The target is (S)-2-haloacid dehalogenase 4A from Micromonosporaceae, and the chain used here may represent one domain of the protein. The binding site is a largely helical surface with intervening loops, presenting acidic and basic side chains, nonpolar groups and exposed backbone. The binder is a nanobody (VHH). All structures and effects on binding are computational predictions, not measurements.

Target sequence: MPRPVIFDLFHTLVPGGDPERDRVVGEMALMVGVEPAALVDAYHATWRDRMTGWDAAETVSILARRLGGTPTEEQVTRAAAHRRELARRLLSGVPPETVAMLDALRADGHPIGLVSNATAETAEAWPSTDLARRFDVAVFSSDVGLAKPDPAIYRLAAERLGVTPADCVFVGDGADGELAGAAAVGMTVVRTTEHNDSDPAWVGRALTALGELPALLREPISG

Starting nanobody sequence: EVQLVESGGRLVRTGGSLRLSCAASGSLKNIRRFGWFRQAPGKEREVVALIFLITDFTWHADFVKGRFTISRDNAKNTVYLQMNSLKPEDTAVYYCAARKPGSSEKYWGQGTQVTVSS

Here is the predicted structure of the unmutated complex.
Amino acid sequence: MPRPVIFDLFHTLVPGGDPERDRVVGEMALMVGVEPAALVDAYHATWRDRMTGWDAAETVSILARRLGGTPTEEQVTRAAAHRRELARRLLSGVPPETVAMLDALRADGHPIGLVSNATAETAEAWPSTDLARRFDVAVFSSDVGLAKPDPAIYRLAAERLGVTPADCVFVGDGADGELAGAAAVGMTVVRTTEHNDSDPAWVGRALTALGELPALLREPISG
Amino acid sequence: EVQLVESGGRLVRTGGSLRLSCAASGSLKNIRRFGWFRQAPGKEREVVALIFLITDFTWHADFVKGRFTISRDNAKNTVYLQMNSLKPEDTAVYYCAARKPGSSEKYWGQGTQVTVSS
């Protein structure tokens, strides 16, 4: 059986969009009547809560109140919609070469999974994307309350694919200690530097272009 | 369609305890998170506590941490909020909510009134 392949999402399959995320949060701050730089800082400081617990509206409400604001339900709804539109935008416009790579893996019979540390609005946007059609399983931290590098999220993805972690190849840029987390559960790790390089000290297989991945996986395993 | 029915809200004295229940029914297989929210008179609704069904991970708001505990009973499809050391500022209508993966929508119950007297 062709080896299952599990991908990280942002900085791996699509660009991260980090400057645009900060700009949109600044605009949301104006919608709810709080200081833009303060809300941007609060968003950065609460990544774990946002990727494992809070949805878009809850995040706006909690953080605006922590900053001394009293946003109305209408203001929260409008700001949350602004953030959800960003999530849809960041998942659109996938490079054609990324799609071709996934199609080649599927043609070769590889089961394909996703494990993403991501907010609820990203998980919400995912099913309507072209990318989602290429995946057998997608696990988002915001849907399960687990995050990389916790072994449990990798094991959950493997379980949902019907495979063991030792049979899996994990592909990511290294954010959130994800490469070490995958290795710790027995996955083969391939680091990508195509969009970003979040773990440059990682010792092991790396690709500068994901388009190389199907050919890499067709090669016989030496050792 | 998911239906949520809260119960257990009543009048209690400051320092007292109360357990709220949320009975869930309907198409539950895709529901992966429940939460308790509250709305005090003249204020916006705020999140109190969250629980994830797959992992049993819980989160509690700072203003209730150490006093309130969210839990669940899978056999009864019921989510609980144990409320200890109650204060007058805990007076609110308490709502149970459910969220399915990949959706911005929540299913809400009708709410249950908790009143904490001095």
């Amino acid at each position: 059986m062709p080896r299952p392949v599990i991908f990280d999402l942002f900085h791996t399959l699509v660009p991260g969009g980090d400057p645009e995320r900060d700009r949109v949060v600044g605009e949301m701050a104006l919608m709810v009547g709080v200081e833009p730089a303060a809300l941007v800082d609060a968003y950065h400081a609460t990544w774990r809560d946002r990727m494992t617990g809070w949805d878009a509206a809850e995040t706006v409400s909690i953080l605006a109140r922590r900053l001394g604001g009293t946003p109305t339900e209408e203001q929260v709804t409008r700001a949350a919609a602004h953030r959800r539109e960003l999530a849809r935008r960041l998942l659109s416009g996938v490079p054609p070469e990324t799609v071709a790579m996934l199609d080649a893996l599927r043609a070769d019979g590889h089961p394909i999974g996703l494990v993403s540390n991501a907010t609820a609005e990203t998980a919400e946007a995912w099913p309507s994307t072209d990318l989602a059609r290429r995946f057998d399983v997608a696990v988002f931290s915001s849907d399960v309350g687990l995050a990389k590098p916790d072994p449990a999220i990798y094991r959950l993805a493997a379980e949902r694919l019907g495979v063991t972690p030792a049979d899996c190849v994990f592909v990511g840029d290294g954010a959130d200690g994800e490469l070490a987390g995958a290795a710790a559960v027995g996955m083969t790790v391939v680091r990508t530097t195509e969009h970003n390089d979040s773990d440059p000290a990682w010792v092991g297989r790396a690709l500068t272009a994901l388009g190389e991945l199907p050919a890499l996986l067709r090669e016989p395993i030496s050792g | 369609e998911v239906q949520l029915v809260e119960s257990g809200g009543r009048l209690v004295r400051t320092g007292g305890s109360l357990r709220l229940s949320c009975a869930a029914s309907g198409s539950l297989k895709n529901i992966r998170r429940f939460g308790w929210f509250r709305q005090a008179p003249g204020k916006e609704r705020e999140v109190v506590a969250l629980i994830f069904l797959i992992t049993d991970f819980t989160w509690h708001a700072d203003f209730v941490k150490g006093r309130f505990t969210i839990s669940r009973d899978n056999a009864k499809n019921t989510v609980y909020l144990q409320m200890n050391s109650l204060k007058p500022e805990d007076t609110a209508v308490y709502y149970c909510a459910a969220r399915k993966p990949g959706s911005s929508e929540k299913y809400w119950g009708q709410g249950t009134q908790v009143t904490v007297s001095s």

Residues are numbered sequentially along each chain, not by an antibody scheme. In the starting complex, Arg33 of the nanobody's CDR1 and Lys106 of its CDR3 form salt bridges with target Glu58, while CDR2 lies against the target segments around Gly53 and Val144. The framework also participates, with Arg45, Glu46 and Asp62 pairing with target Glu73, Arg65 and Arg66, respectively. Each design is made from, and compared with, the best design so far, termed the template.

Phe34Met/Ile54Leu, spanning CDR1 and CDR2, decreases predicted affinity. In the template, Phe34 has no consistent contact with the target, and Ile54 only grazes target Val144 and Arg160. The double mutant cannot be placed reliably on the target, a result these sparse contacts do not explain. An effect on the shape of the binding loops is possible, but neither mutation is tested alone. The starting nanobody remains the template.

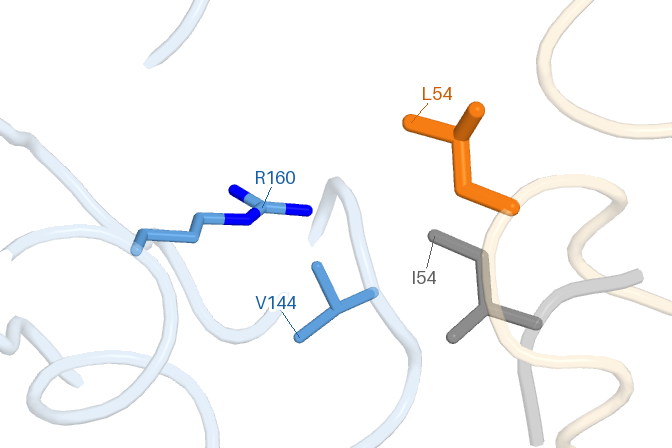
Ile54Leu beside target Val144 and Arg160, with the old side chain in gray, the new one in orange and target residues in blue. Here and below, any dashes link polar atoms that lie close in one sampled model; some don't hold up in repeat predictions, and the text doesn't count them.

With Thr55Ser in CDR2, predicted affinity increases greatly. Thr55 hydrogen-bonds to the backbone of target Val144 and rests against Leu146. Serine preserves both interactions and adds a hydrogen bond to the backbone of target Gly145. The two side chains differ only by a methyl group, so its removal probably lets the hydroxyl settle more favorably against the target loop. This design becomes the template.

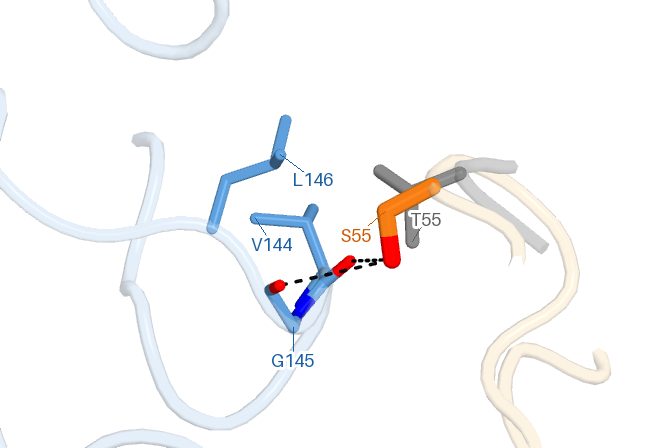
Thr55Ser with target Val144, Gly145 and Leu146.

The CDR1 mutation Arg32Asn is predicted to be beneficial. Arg32 makes only marginal contact with target Asp143 in the template, whereas asparagine hydrogen-bonds to the backbone of that residue. A short, neutral amide appears better matched to this spot than a long cation, which in the starting complex also lies near the positive charge of target Arg160. Asn32 is carried forward.

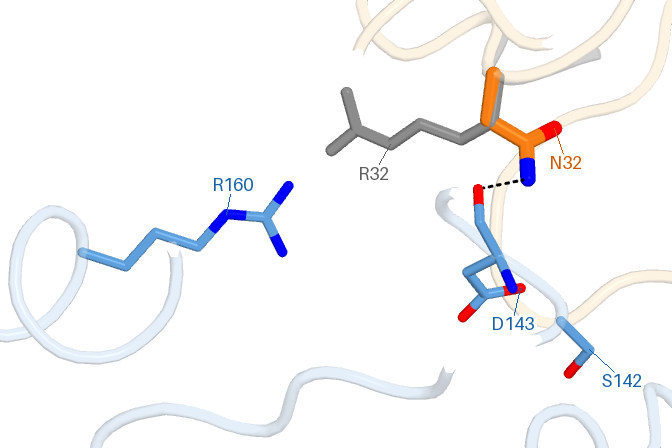
Arg32Asn with target Ser142, Asp143 and Arg160.

Lys106Thr, in CDR3, is expected to give a much weaker binder. Lys106 forms salt bridges with target Asp55 and Glu58, and threonine has neither the charge nor the reach to replace them. No reliable binding mode emerges for the mutant, suggesting that this charge pairing helps anchor the nanobody. The template keeps Lys106.

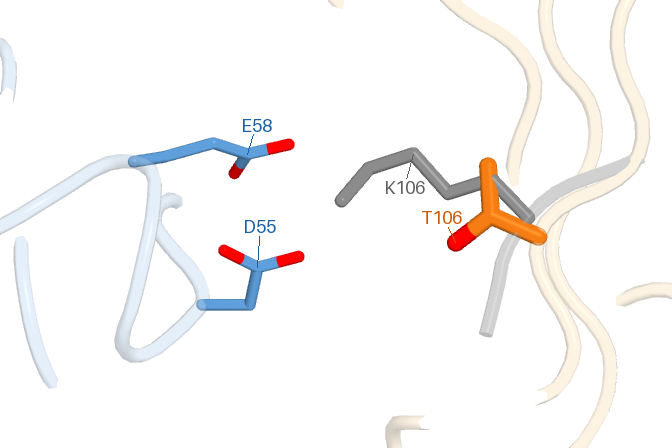
Lys106Thr superimposed on the template's pose, with target Asp55 and Glu58.

Phe52Gln in CDR2 increases predicted affinity. The phenylalanine ring lies across target Thr52, Gly53 and the stretch from Asp143 to Gly145. Glutamine retains the packing against target Val144 and Gly145 and forms hydrogen bonds to the backbone of Thr52 and Ser142. Nearby, nanobody Leu50 gains contact with target Trp54 and Glu58, and nanobody Ile54 with target Val144. The likely advantage is that an amide can satisfy backbone polar groups that a ring merely covers. Gln52 joins the template.

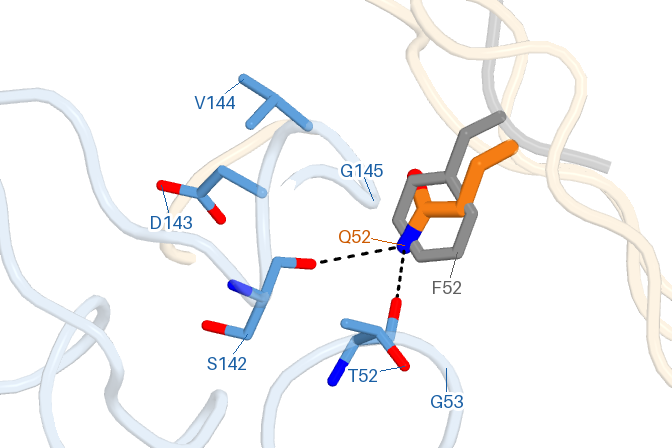
Phe52Gln with target Thr52, Gly53 and Ser142 to Gly145.

Ser55Arg/Gly102Arg, in CDR2 and CDR3, is predicted to be strongly deleterious. Arg55 still touches target Leu146 and gains a salt bridge with Asp150, but the serine's hydrogen bonds to the Val144 and Gly145 backbone disappear. Arg102 keeps the main-chain hydrogen bond that glycine makes to target Asp143, adds a salt bridge to it, lies against Ala123, Pro127 and Phe140, and bonds to the backbone of Ala138. Nanobody Ser104 also gains a hydrogen bond to target Arg84. Losing the close fit of Ser55 may outweigh all these additions, although the effects of the two mutations cannot be separated. Neither is retained.

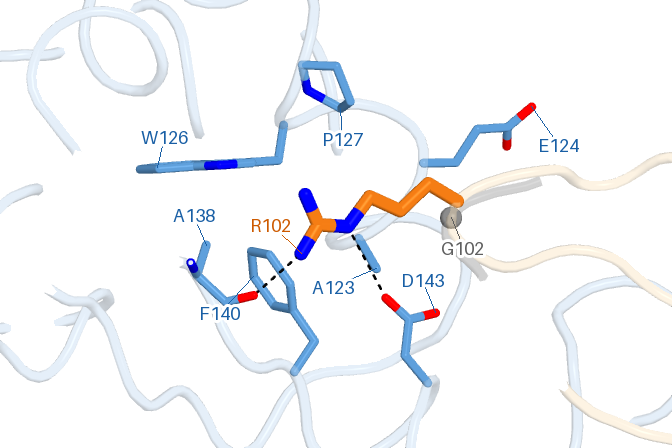
Gly102Arg with target Ala123, Glu124, Trp126, Pro127, Ala138, Phe140 and Asp143.

The Arg33Ser/Phe57Leu design, altered in CDR1 and CDR2, is expected to be a weaker binder. Arg33 hydrogen-bonds to the backbone of target Gly53 and pairs with Glu58, whereas serine makes no lasting contact. Leu57 rests on target Thr52 and Gly145, as the phenylalanine does. The contacts point toward the loss of arginine as the cause, but this design does not isolate it. The template is unchanged.

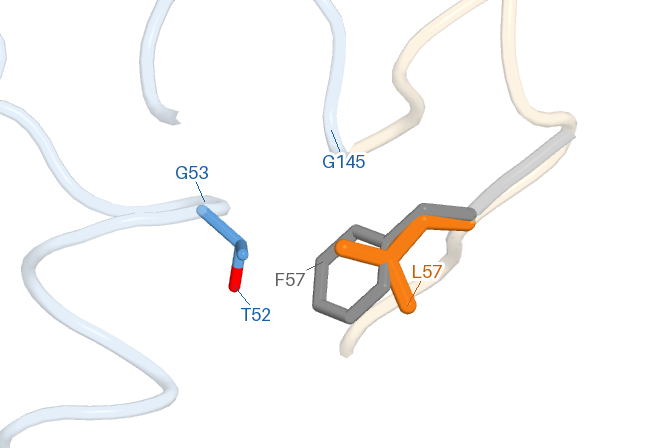
Phe57Leu with target Thr52, Gly53 and Gly145.

For Ser55Thr/Phe57Thr, both in CDR2, predicted affinity decreases. Thr55 maintains contact with target Leu146 but here makes neither of the serine's hydrogen bonds to the target backbone. Thr57 loses the packing of phenylalanine against target Thr52 and Gly145, presumably because it is too short. The result agrees with the earlier preference for serine over threonine at position 55, though either mutation could contribute. Both are discarded.

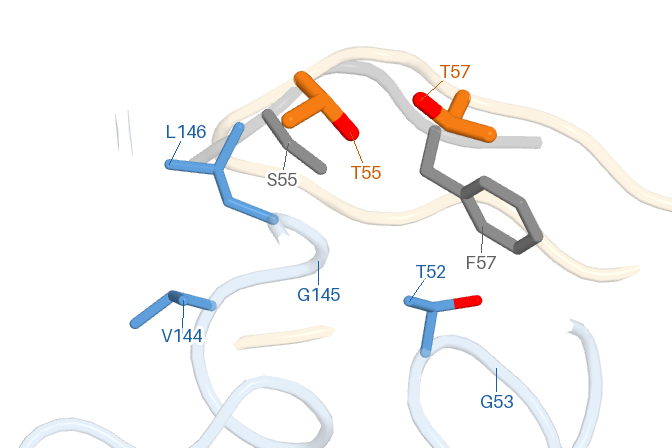
Ser55Thr/Phe57Thr with target Thr52, Gly53 and Val144 to Leu146.

Pro101Lys in CDR3 is predicted to be neutral. Proline and lysine both lie against target Asp143, and the lysine forms no salt bridge with it, while bringing a positive charge near target Arg160. The position seems to tolerate a different side chain without profiting from the added charge. Pro101 stays in the template.

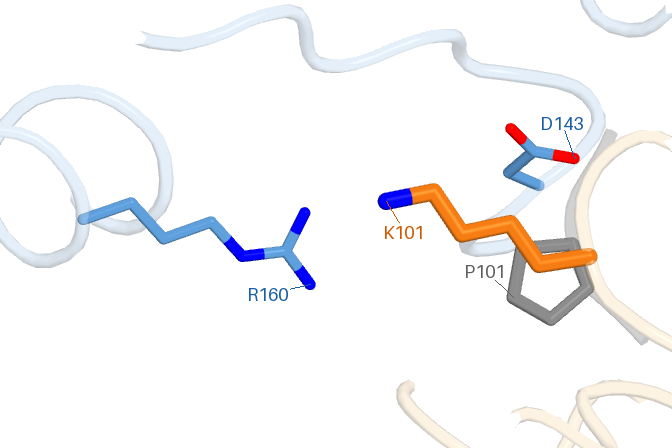
Pro101Lys with target Asp143 and Arg160.

When Gln52Arg is introduced into CDR2, predicted affinity decreases sharply. Locally, arginine looks adequate: it keeps the hydrogen bonds to the backbone of target Thr52 and Ser142, adds one to Gly53, and still contacts Val144 and Gly145. Elsewhere, however, nanobody Arg33 loses its salt bridge with target Glu58, and nanobody Ser55 loses its hydrogen bond and packing with target Gly145. Nanobody Arg99 gains contact with target Asp55 and a salt bridge with Glu124, but also approaches the like-charged Arg84. The larger, charged residue therefore appears to fit at the expense of neighboring interactions, and Gln52 is kept.

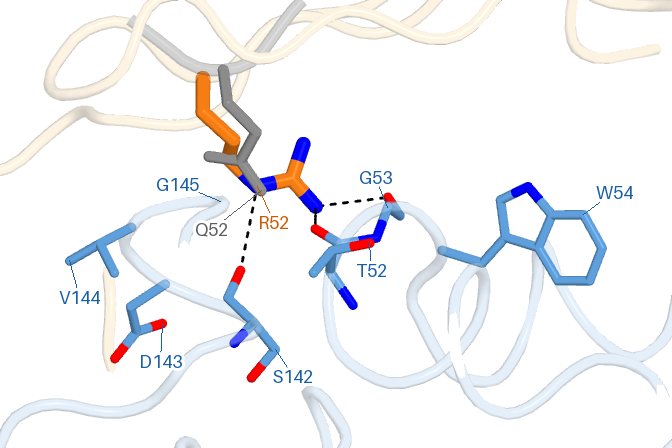
Gln52Arg with target Thr52 to Trp54 and Ser142 to Gly145.

Leu50Asp, also in CDR2, is predicted to be highly deleterious. Leu50 sits against target Trp54 and Glu58, and with aspartate in its place the complex can no longer be modelled with confidence. A carboxylate here would plausibly both remove nonpolar packing against the tryptophan and repel the glutamate. The mutation is not adopted.

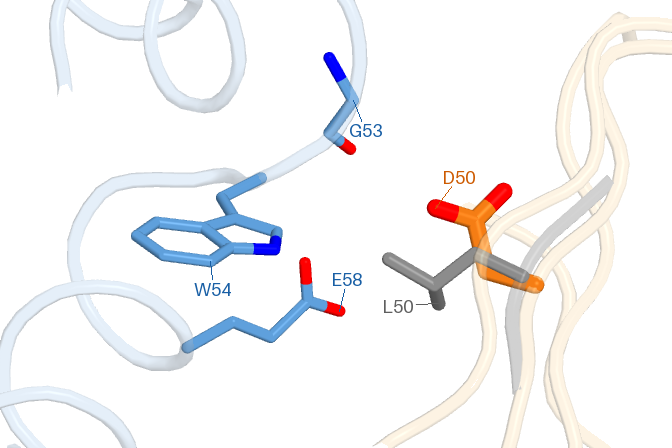
Leu50Asp superimposed on the template's pose, with target Gly53, Trp54 and Glu58.

A design carrying Arg33Asn in CDR1 is expected to be a far weaker binder. The salt bridge with target Glu58 and the hydrogen bond to the Gly53 backbone are lost, and asparagine only brushes target Ser142. In addition, nanobody Phe57 loses contact with target Thr52, and nanobody Gln52 exchanges packing against target Gly145 for a hydrogen bond to its backbone. The substitution favored at position 32 is thus costly one residue along, probably because this arginine has an acidic partner that calls for its length and charge. Arg33 remains in place.

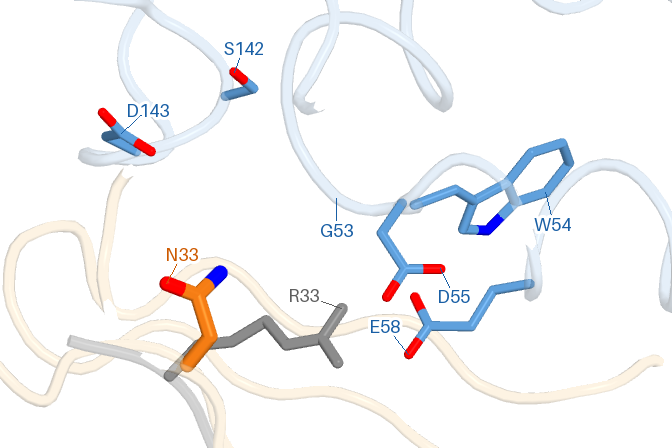
Arg33Asn with target Gly53, Trp54, Asp55, Glu58, Ser142 and Asp143.

Leu28Ile/Gly102Tyr, in CDR1 and CDR3, increases predicted affinity. Neither leucine nor isoleucine at position 28 engages the target consistently. Tyr102 preserves the main-chain hydrogen bond to target Asp143, packs against Ala123, Trp126, Pro127 and Phe140, and hydrogen-bonds to the backbone of Ala138. An aromatic ring with a polar tip suits this largely nonpolar patch, which glycine leaves uncovered. That is a plausible source of the gain, although an indirect contribution from Ile28 cannot be excluded. Both mutations enter the template.

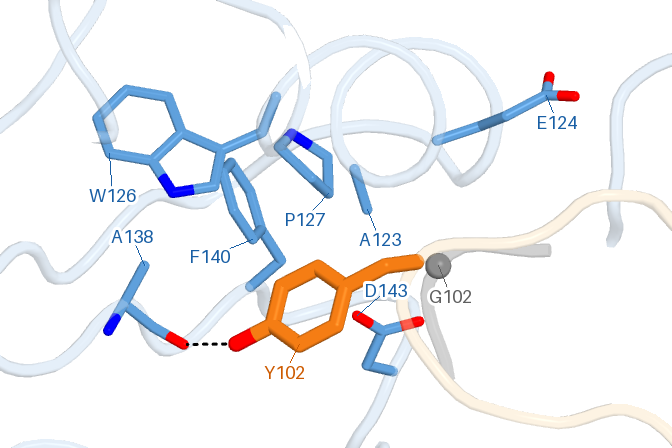
Gly102Tyr with target Ala123, Glu124, Trp126, Pro127, Ala138, Phe140 and Asp143.

Phe57Met in CDR2 leaves predicted affinity essentially unchanged. Methionine keeps the contact with target Thr52 but not that with Gly145, while nanobody Ser55 gains a hydrogen bond between its own backbone and that of target Val144. An aromatic ring thus seems dispensable at position 57 when another sizeable nonpolar side chain replaces it. The template retains Phe57.

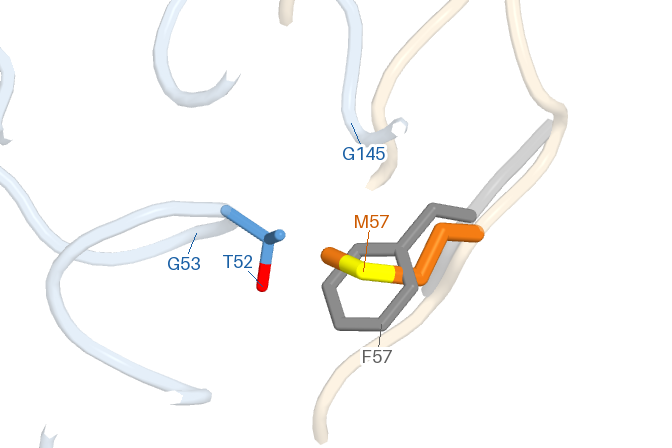
Phe57Met with target Thr52, Gly53 and Gly145.

The best design overall is Leu28Ile/Arg32Asn/Phe52Gln/Thr55Ser/Gly102Tyr. It is expected to be a much stronger binder than the starting nanobody, and its interface is modelled with confidence.

Final nanobody sequence: EVQLVESGGRLVRTGGSLRLSCAASGSIKNINRFGWFRQAPGKEREVVALIQLISDFTWHADFVKGRFTISRDNAKNTVYLQMNSLKPEDTAVYYCAARKPYSSEKYWGQGTQVTVSS

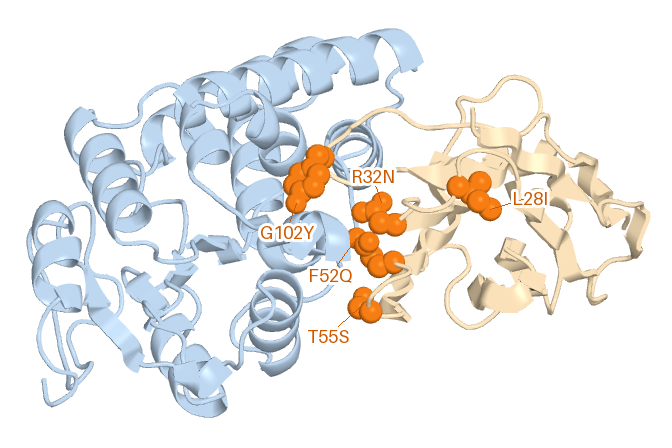
The final complex, with the target in pale blue, the nanobody in pale orange and the side chains that differ from the start as orange spheres.

Against this target, the predictions favor a binder that combines charge pairing with a close fit to exposed backbone. Long, positive side chains at nanobody positions 33 and 106 meet target Glu58, with Lys106 also reaching Asp55. Along target Ser142 to Gly145, neutral hydrogen-bonding residues are preferred: asparagine at nanobody position 32, glutamine at 52 and, most markedly, serine at 55. Nonpolar packing comes from Leu50 against target Trp54, from phenylalanine or methionine at position 57, and from Tyr102 on the patch around target Trp126 and Phe140, although the tyrosine is assessed only alongside Ile28. The framework salt bridges to target Arg65, Arg66 and Glu73 persist but are not probed by mutation. The predictions disfavor removing either positive anchor, placing an acid at position 50, and introducing arginine at 52 or extra bulk at 55. Added contacts appear to be of little value when they displace the interactions already holding the interface together.